Fitting a minibinder to the helices of a MarR family regulator

A surface that mixes oily and charged side chains poses a double problem. A binder has to cover the nonpolar parts closely enough to exclude water, while avoiding stranded polar groups and clashes of charge. The target here, a MarR family winged helix-turn-helix transcriptional regulator from Alicyclobacillus, presented such a surface, with aromatic and aliphatic residues lying beside an arginine-rich stretch.

Target sequence: MFEDKDQTPAHKLFQSFMRFRRVHWLGPRASGRKPSDIRVLFVIRRGEKHHASGYKVSEISELLHVAVPTVTQLIKGLEASGYVERRVDESDKRVTRVRLTEKGQAEIVKARSETLQSLNGLVEYLGAEQSEQLAHLLAQVCQYYQGSEERLMSGEEHR

Starting binder, 65 residues: MSLSEFLREFRRFLRRRRENGEPPDLDAVLMFLVAFIMYKRSGGEGPDEFEDLLDEFLIFLYSRR

Folding the sequences together gives this model.
């Protein structure tokens, strides 16, 4: 009886979003490493794709929005644990560049794998048809809000 | 919109949110879920582009709160 009266589509949608917001699908499953350590490893990996010798410590500092002394301390801890290695730049001895070790690369692969396994488990749980319906509806929601924002900005400019 | 265009725009979105100091939130998670499902439907088309997106998403997700 109460179920028939209590739930509008908007109310159900709001409840669903709030329930989804409570899900910690990446945080508690982390390998026991601090989130800041994992983030630094991914930034270092990105640097290896950009430059064979890796990013400079100053570049890592800029990308993370973290002061150079703090980044240096993080890298030093990761180096001591065997995840990264530091090398002096060949052209400027004041510059230190950072690369992943094999252990660091394995940690990256593990973090990617854990994320993908979680998402694949969701698709298996829902099934392919319902997963595609969900993606379609979410994409429409995104387009609606982006389109509304654009129309508002355009209307203001044309007025 | 092609999958490659969507992945590229989503990476830009994540980068902008990070640069603005915005915390990880529901819309970024939902958009990534959409990207993942689209990637699976394509049969894994553009695996390098998807890996780059995954890495940017994880950098964003592990940002300080």
């Amino acid at each position: 009886m109460f179920e028939d009266k209590d739930q509008t589509p908007a109310h159900k949608l709001f409840q669903s979003f709030m329930r989804f917001r409570r899900v910690h699908w990446l945080g508690p499953r982390a390998s026991g490493r601090k989130p800041s350590d994992i983030r630094v490893l991914f930034v270092i990996r990105r640097g290896e794709k950009h430059h064979a010798s890796g990013y400079k410590v100053s570049e890592i500092s800029e990308l993370l929005h973290v002061a150079v002394p703090t980044v240096t301390q993080l890298i030093k801890g990761l180096e001591a644990s065997g995840y990264v290695e530091r090398r002096v730049d060949e052209s400027d001895k004041r510059v230190t560049r950072v690369r992943l070790t094999e252990k660091g690369q394995a940690e990256i692969v593990k973090a990617r794998s854990e994320t993908l396994q979680s998402l694949n488990g969701l698709v298996e749980y829902l099934g392919a048809e319902q997963s595609e319906q969900l993606a379609h509806l979410l994409a429409q929601v995104c387009q609606y809000y982006q389109g509304s924002e654009e129309r508002l900005m355009s209307g203001e400019e044309h007025r | 919109m092609s999958l490659s265009e969507f992945l590229r725009e989503f990476r830009r979105f994540l980068r902008r949110r990070r640069e603005n100091g915005e915390p990880p939130d529901l819309d970024a998670v939902l958009m990534f879920l959409v990207a993942f499902i689209m990637y699976k439907r394509s049969g894994g088309e553009g695996p390098d582009e998807f890996e780059d997106l995954l890495d940017e998403f994880l950098i964003f997700l592990y940002s300080r709160r």

In the starting model, the binder's second helix lay against mostly nonpolar target residues, including F17, F20, L119, L138 and C142. Its third helix set nonpolar side chains against the target's F42 and L116 and acidic ones against the target's R46, K49 and R112. The first helix made little contact. Every structure and every statement about binding here comes from computational prediction, with nothing measured.

Trial 1. With L30F, in the second helix, the binder was predicted to bind more tightly than the starting design. The leucine had touched the target's F20 and L138. The phenylalanine kept both and also reached F17, V141 and C142, so the larger ring probably filled a nonpolar hollow that leucine had left partly empty. This became the best design so far.

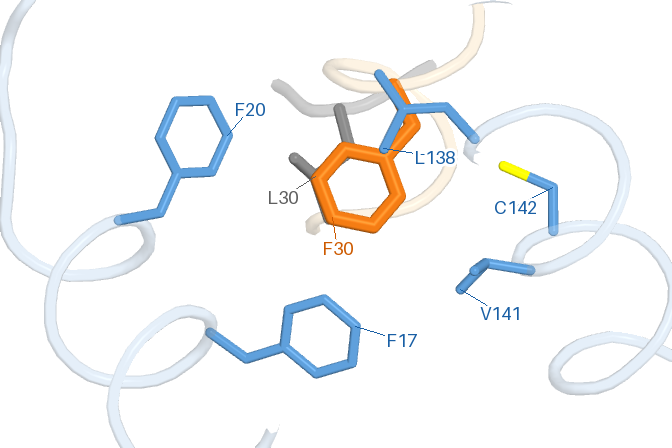
L30F with the target's F17, F20, L138, V141 and C142, the old side chain in gray, the new one in orange and target residues in blue. Only one of the repeated predictions is pictured each time, with dashes for its possible hydrogen bonds; the text follows the consensus of the predictions, so the two can differ.

Trial 2. L54R, in the third helix, scored far below the best design so far. The leucine had rested against the target's R112, T115 and L116. The arginine held on to R112 alone, bringing two positive charges together, and the binder shifted on the target. Repulsion and the loss of nonpolar packing are both likely causes, and L54 stayed.

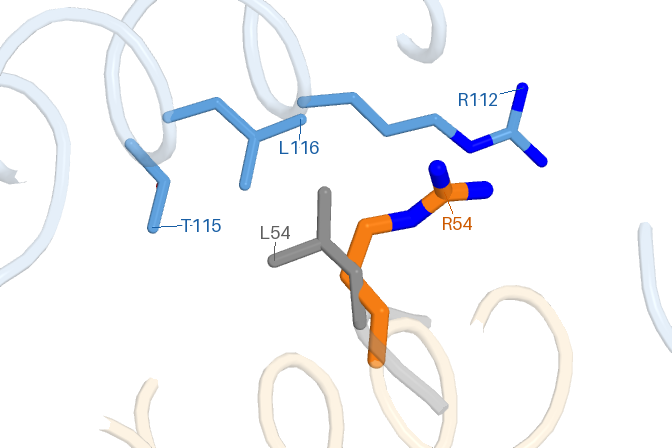
L54R beside the target's R112, T115 and L116.

Trial 3. Predicted binding was stronger with D27M, near the start of the second helix. The aspartate had formed a hydrogen bond with the target's Q146, whereas the methionine lay against C142 and Y145. A flexible, sulfur-containing chain suits such neighbours, and covering them was apparently worth more than the hydrogen bond. M27 was carried forward with F30.

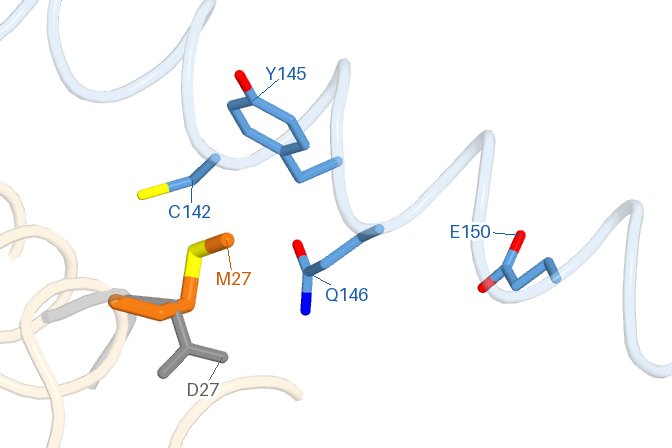
D27M among the target's C142, Y145, Q146 and E150.

Trial 4. S63A, just past the third helix, left predicted binding about the same. The serine had only grazed the target's R39, and the alanine sat against it more firmly. Exchanging one small side chain for another at the edge of the interface seemed to matter little, and the change was not kept.

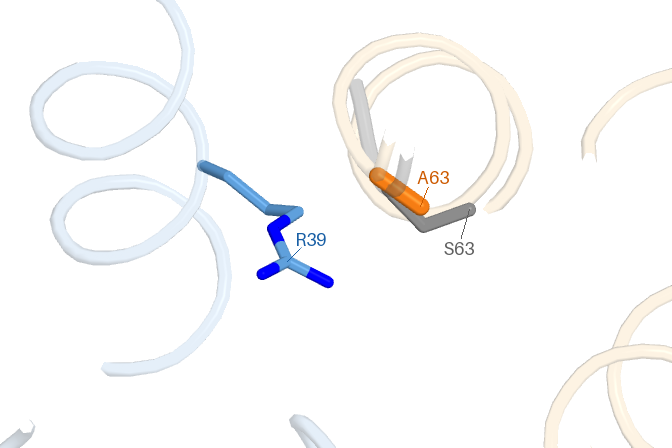
S63A next to the target's R39.

Trial 5. L58F, in the third helix, was combined with S63A, and the pair was predicted to bind more weakly. The binder's L58 had touched the target's F42, and the phenylalanine added T115, while A63 only brushed R39. Since S63A had been neutral alone, suspicion fell on the ring, although its contacts showed no obvious fault. Neither change was adopted.

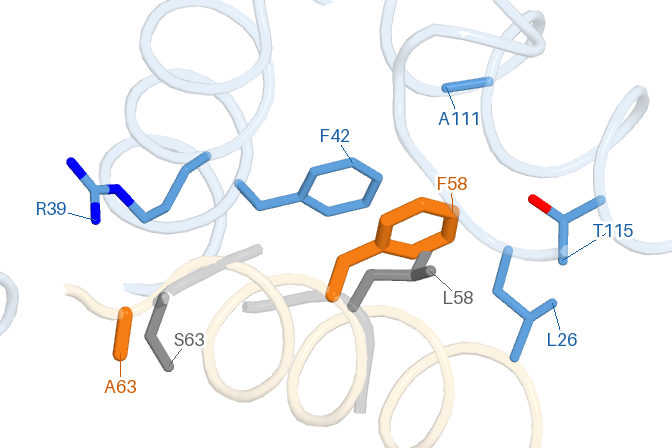
L58F and S63A with the target's L26, R39, F42, A111 and T115.

Trial 6. F30L and F36S together, both in the second helix, made predicted binding far weaker. Back as leucine, position 30 lost the target's F17 and V141. The binder's F36 had spanned the target's L116, L119, N120 and V123, of which serine reached only L119. The first change undid the gain of trial 1 and the second uncovered a largely nonpolar patch, so both probably contributed. Both phenylalanines remained.

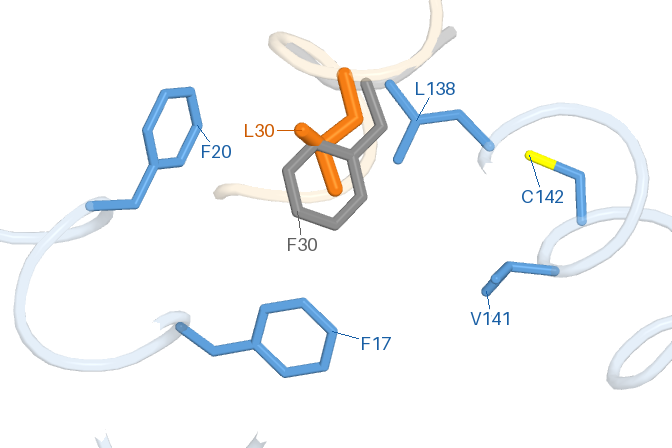
F30L with the target's F17, F20, L138, V141 and C142.

Trial 7. F36N on its own scored far below the best design so far. Where the ring had covered the target's L116, L119, N120 and V123, the asparagine found no lasting contact. The binder also moved, and its M27 came away from the target's C142. A short polar side chain seemed unable to replace a ring that helped seat the helix, and F36 was retained.

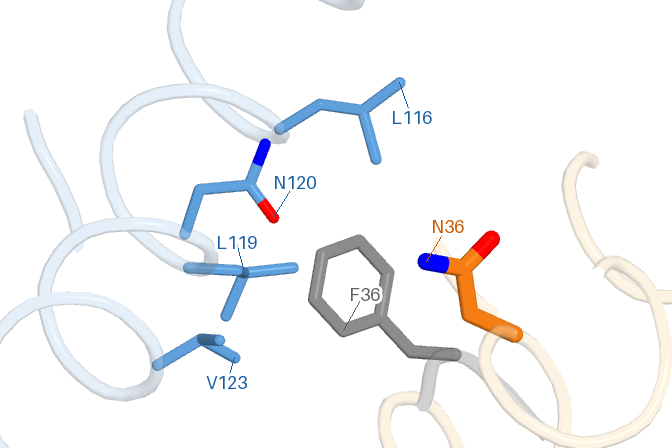
F36N facing the target's L116, L119, N120 and V123.

Trial 8. Made alone, L58F was predicted to bind more weakly. The ring kept the leucine's contact with the target's F42 and added R112 and T115, while the binder's E51 stopped packing against R112. This supported L58F as the source of the loss in trial 5. The contacts did not settle why, though the rigid ring may have crowded its neighbours. Touching more of the target was no guarantee of a better fit, and L58 stayed.

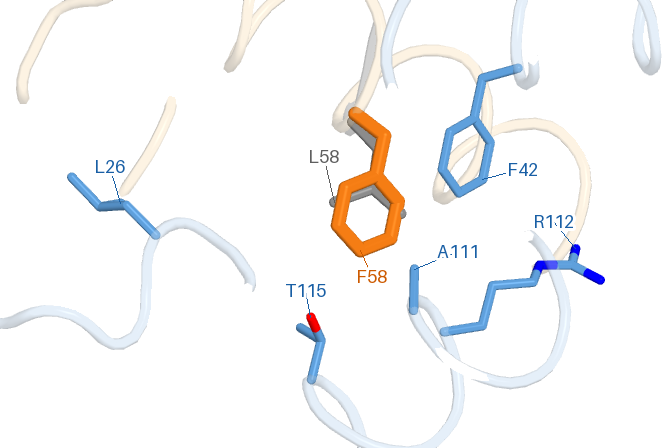
L58F among the target's L26, F42, A111, R112 and T115.

Trial 9. E51R, in the third helix, scored about level with the best design so far. The glutamate had made a salt bridge with the target's R112. The arginine still leaned on R112, but placed its positive charge near both that residue and the target's R45. The contacts did not explain this tolerance; perhaps position 51 was exposed enough for water to screen the charges. The change was not carried forward.

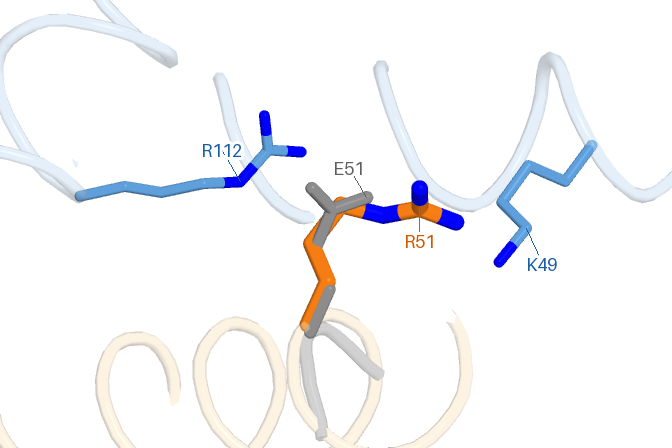
E51R near the target's K49 and R112.

Trial 10. Predicted binding was far weaker when V34L and R41L were made together in the second helix. L34 met the same target residues as the valine, A135, L138 and A139, and L41 touched the target's E132 as the arginine had. Elsewhere, the binder's L33 lost the target's L138 and its F36 lost L116. The longer side chain at 34 may have pushed the helix outward, or leucine at 41 may have been a poor neighbour for an acid. The two effects could not be separated, and both changes were discarded.

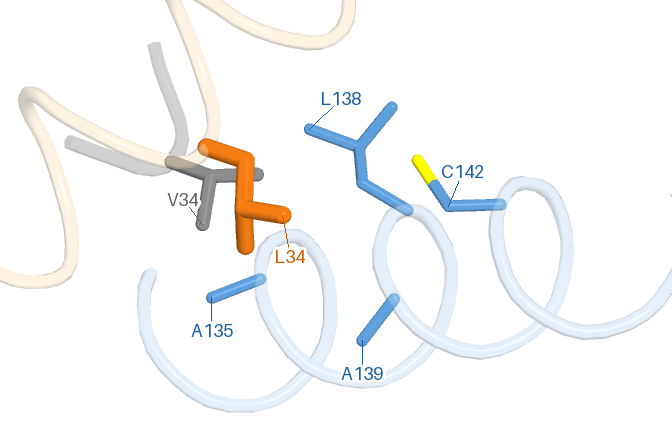
V34L against the target's A135, L138, A139 and C142.

Trial 11. The pair F36Y and E51Q made no clear difference to predicted binding. The tyrosine covered the target's L116, L119, N120 and V123 just as phenylalanine had, and the glutamine rested on the target's R112 without the salt bridge. Set beside the serine and asparagine variants, this suggested that position 36 needed a large ring and could accept a hydroxyl on it. The bridge from position 51 again looked dispensable. Neither change was kept.

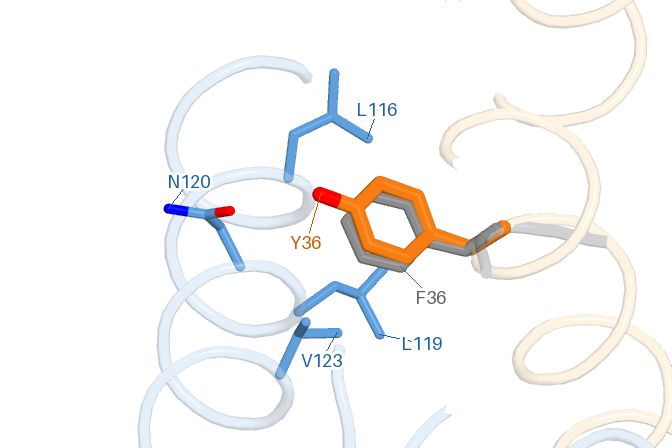
F36Y over the target's L116, L119, N120 and V123.

Trial 12. R18I in the first helix, together with Y62F in the third, scored above the best design so far. The binder's R18 had sat near the like charge of the target's R46. Isoleucine removed that pairing, and the backbone at binder positions 18 and 19 formed hydrogen bonds with the target's H65, although the binder's R15 now approached R46. At position 62, phenylalanine gave up the tyrosine's hydrogen bond to the backbone of the target's L26, kept P35, I38 and R39, and added P28. Either change could have been responsible, and both were carried forward.

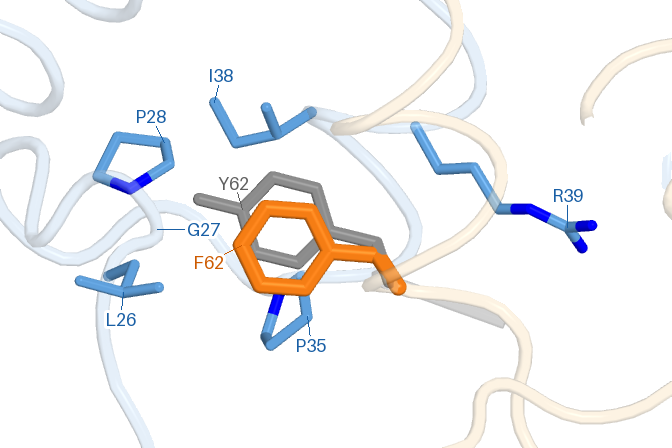
Y62F with the target's L26, G27, P28, P35, I38 and R39.

Trial 13. With V29M, in the second helix, predicted binding was essentially unchanged. The valine had touched the target's F20. The methionine also reached the target's W25, as did the binder's F32, F57 and L61. The contacts gave no reason why this extra packing brought no gain, and V29 remained.

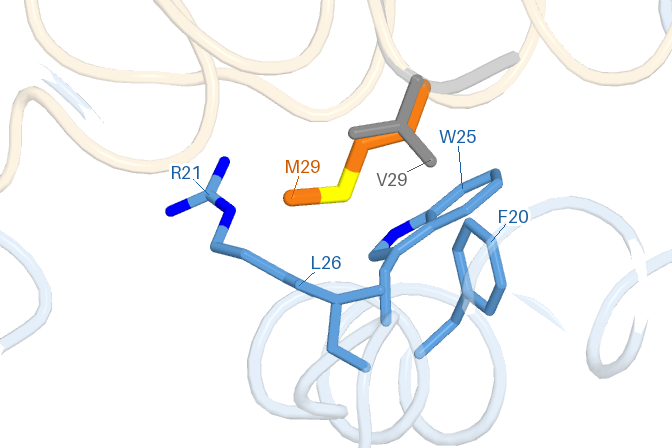
V29M beside the target's F20, R21, W25 and L26.

Trial 14. D55Y, in the third helix, was predicted to bind more weakly. The aspartate had touched the target's F42 and formed a salt bridge with R112. The tyrosine spread across F42, R45, I108 and R112 but could not supply the negative charge, and the binder's L54 and F36 lost the target's T115 and L116, respectively. The missing bridge, the added bulk or both may have outweighed the new packing, so D55 stayed.

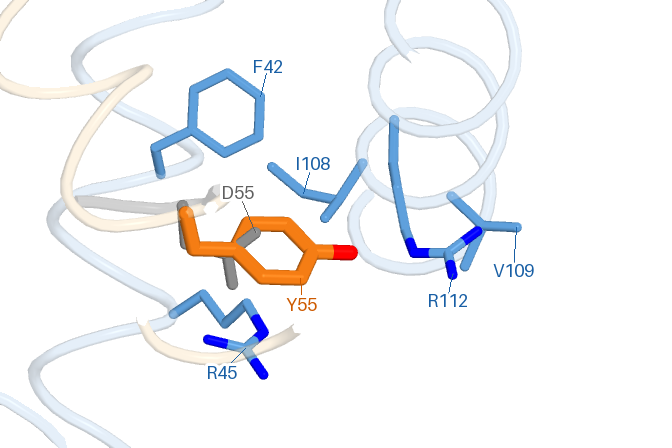
D55Y among the target's F42, R45, I108, V109 and R112.

Trial 15. K40Y, late in the second helix, scored much the same as the best design so far. The lysine's hydrogen bond to the target's N120 gave way to ring packing on V123, and the binder's R41 formed a salt bridge with the target's E132. The exchange appeared to be roughly even, and it was not adopted.

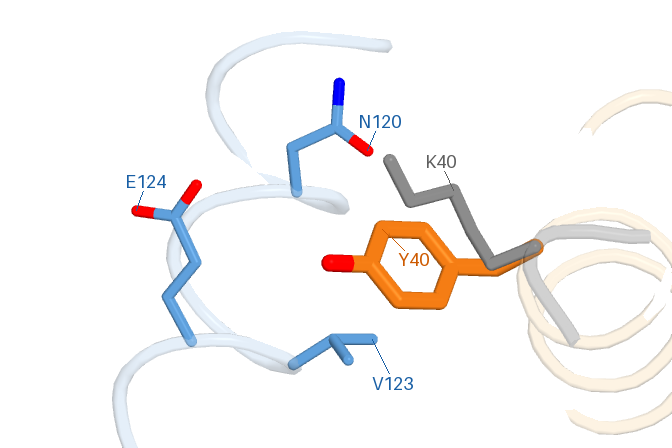
K40Y near the target's N120, V123 and E124.

Trial 16. F62Y, which restored the original tyrosine, left predicted binding about where it was. Both rings lay against the target's P28, P35, I38 and R39, and the earlier hydrogen bond to the target's L26 did not return. Because the hydroxyl mattered so little with I18 present, R18I was the likelier source of the gain in trial 12, perhaps by easing repulsion and letting the backbone approach the target's H65. F62 was retained.

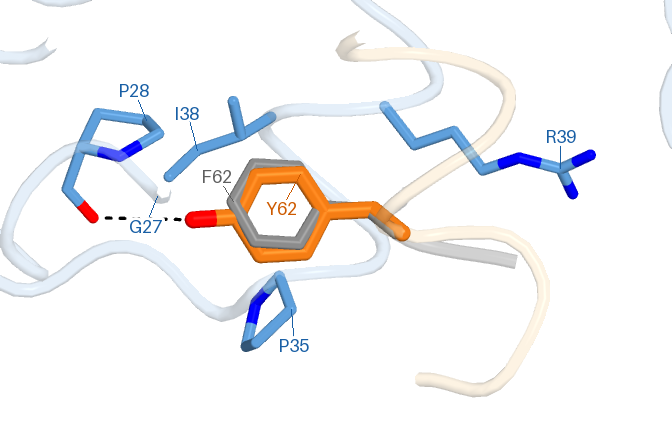
F62Y with the target's G27, P28, P35, I38 and R39.

The best design overall came from trial 12 and carried R18I, D27M, L30F and Y62F. It scored far above the starting design, and its interface was predicted with confidence.

Final binder: MSLSEFLREFRRFLRRRIENGEPPDLMAVFMFLVAFIMYKRSGGEGPDEFEDLLDEFLIFLFSRR

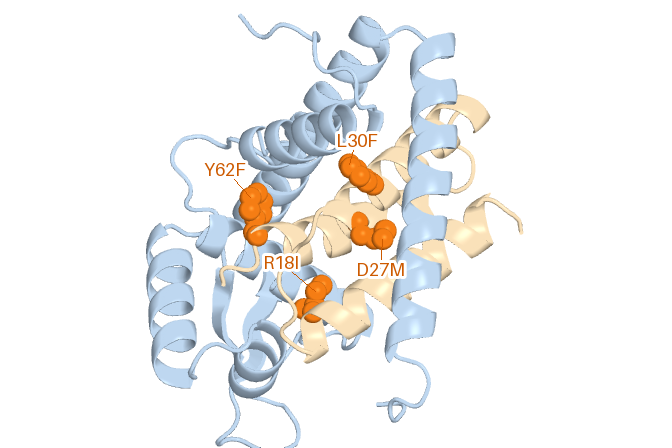
The final complex, with the target in pale blue, the binder in pale orange and the side chains that differ from the start as orange spheres.

For this target, the predictions favored a second helix with well-fitted nonpolar side chains: phenylalanine at binder position 30 against the target's F17, F20, L138 and V141, methionine at 27 against C142 and Y145, and an aromatic ring at 36 over L116, L119 and V123. On the third helix they favored leucines at 54 and 58, aspartate at 55 paired with the target's R112, and either phenylalanine or tyrosine at 62. Near the target's R46 and H65, an uncharged residue at 18 appeared preferable to arginine. Binder positions 29, 40, 51 and 63 tolerated the alternatives tried. The predictions argued against small polar residues at 36, arginine at 54, rings at 55 or 58, and leucines at 34 and 41 together. Added bulk was favored where it seemed to fill nonpolar space without unsettling the rest of the interface.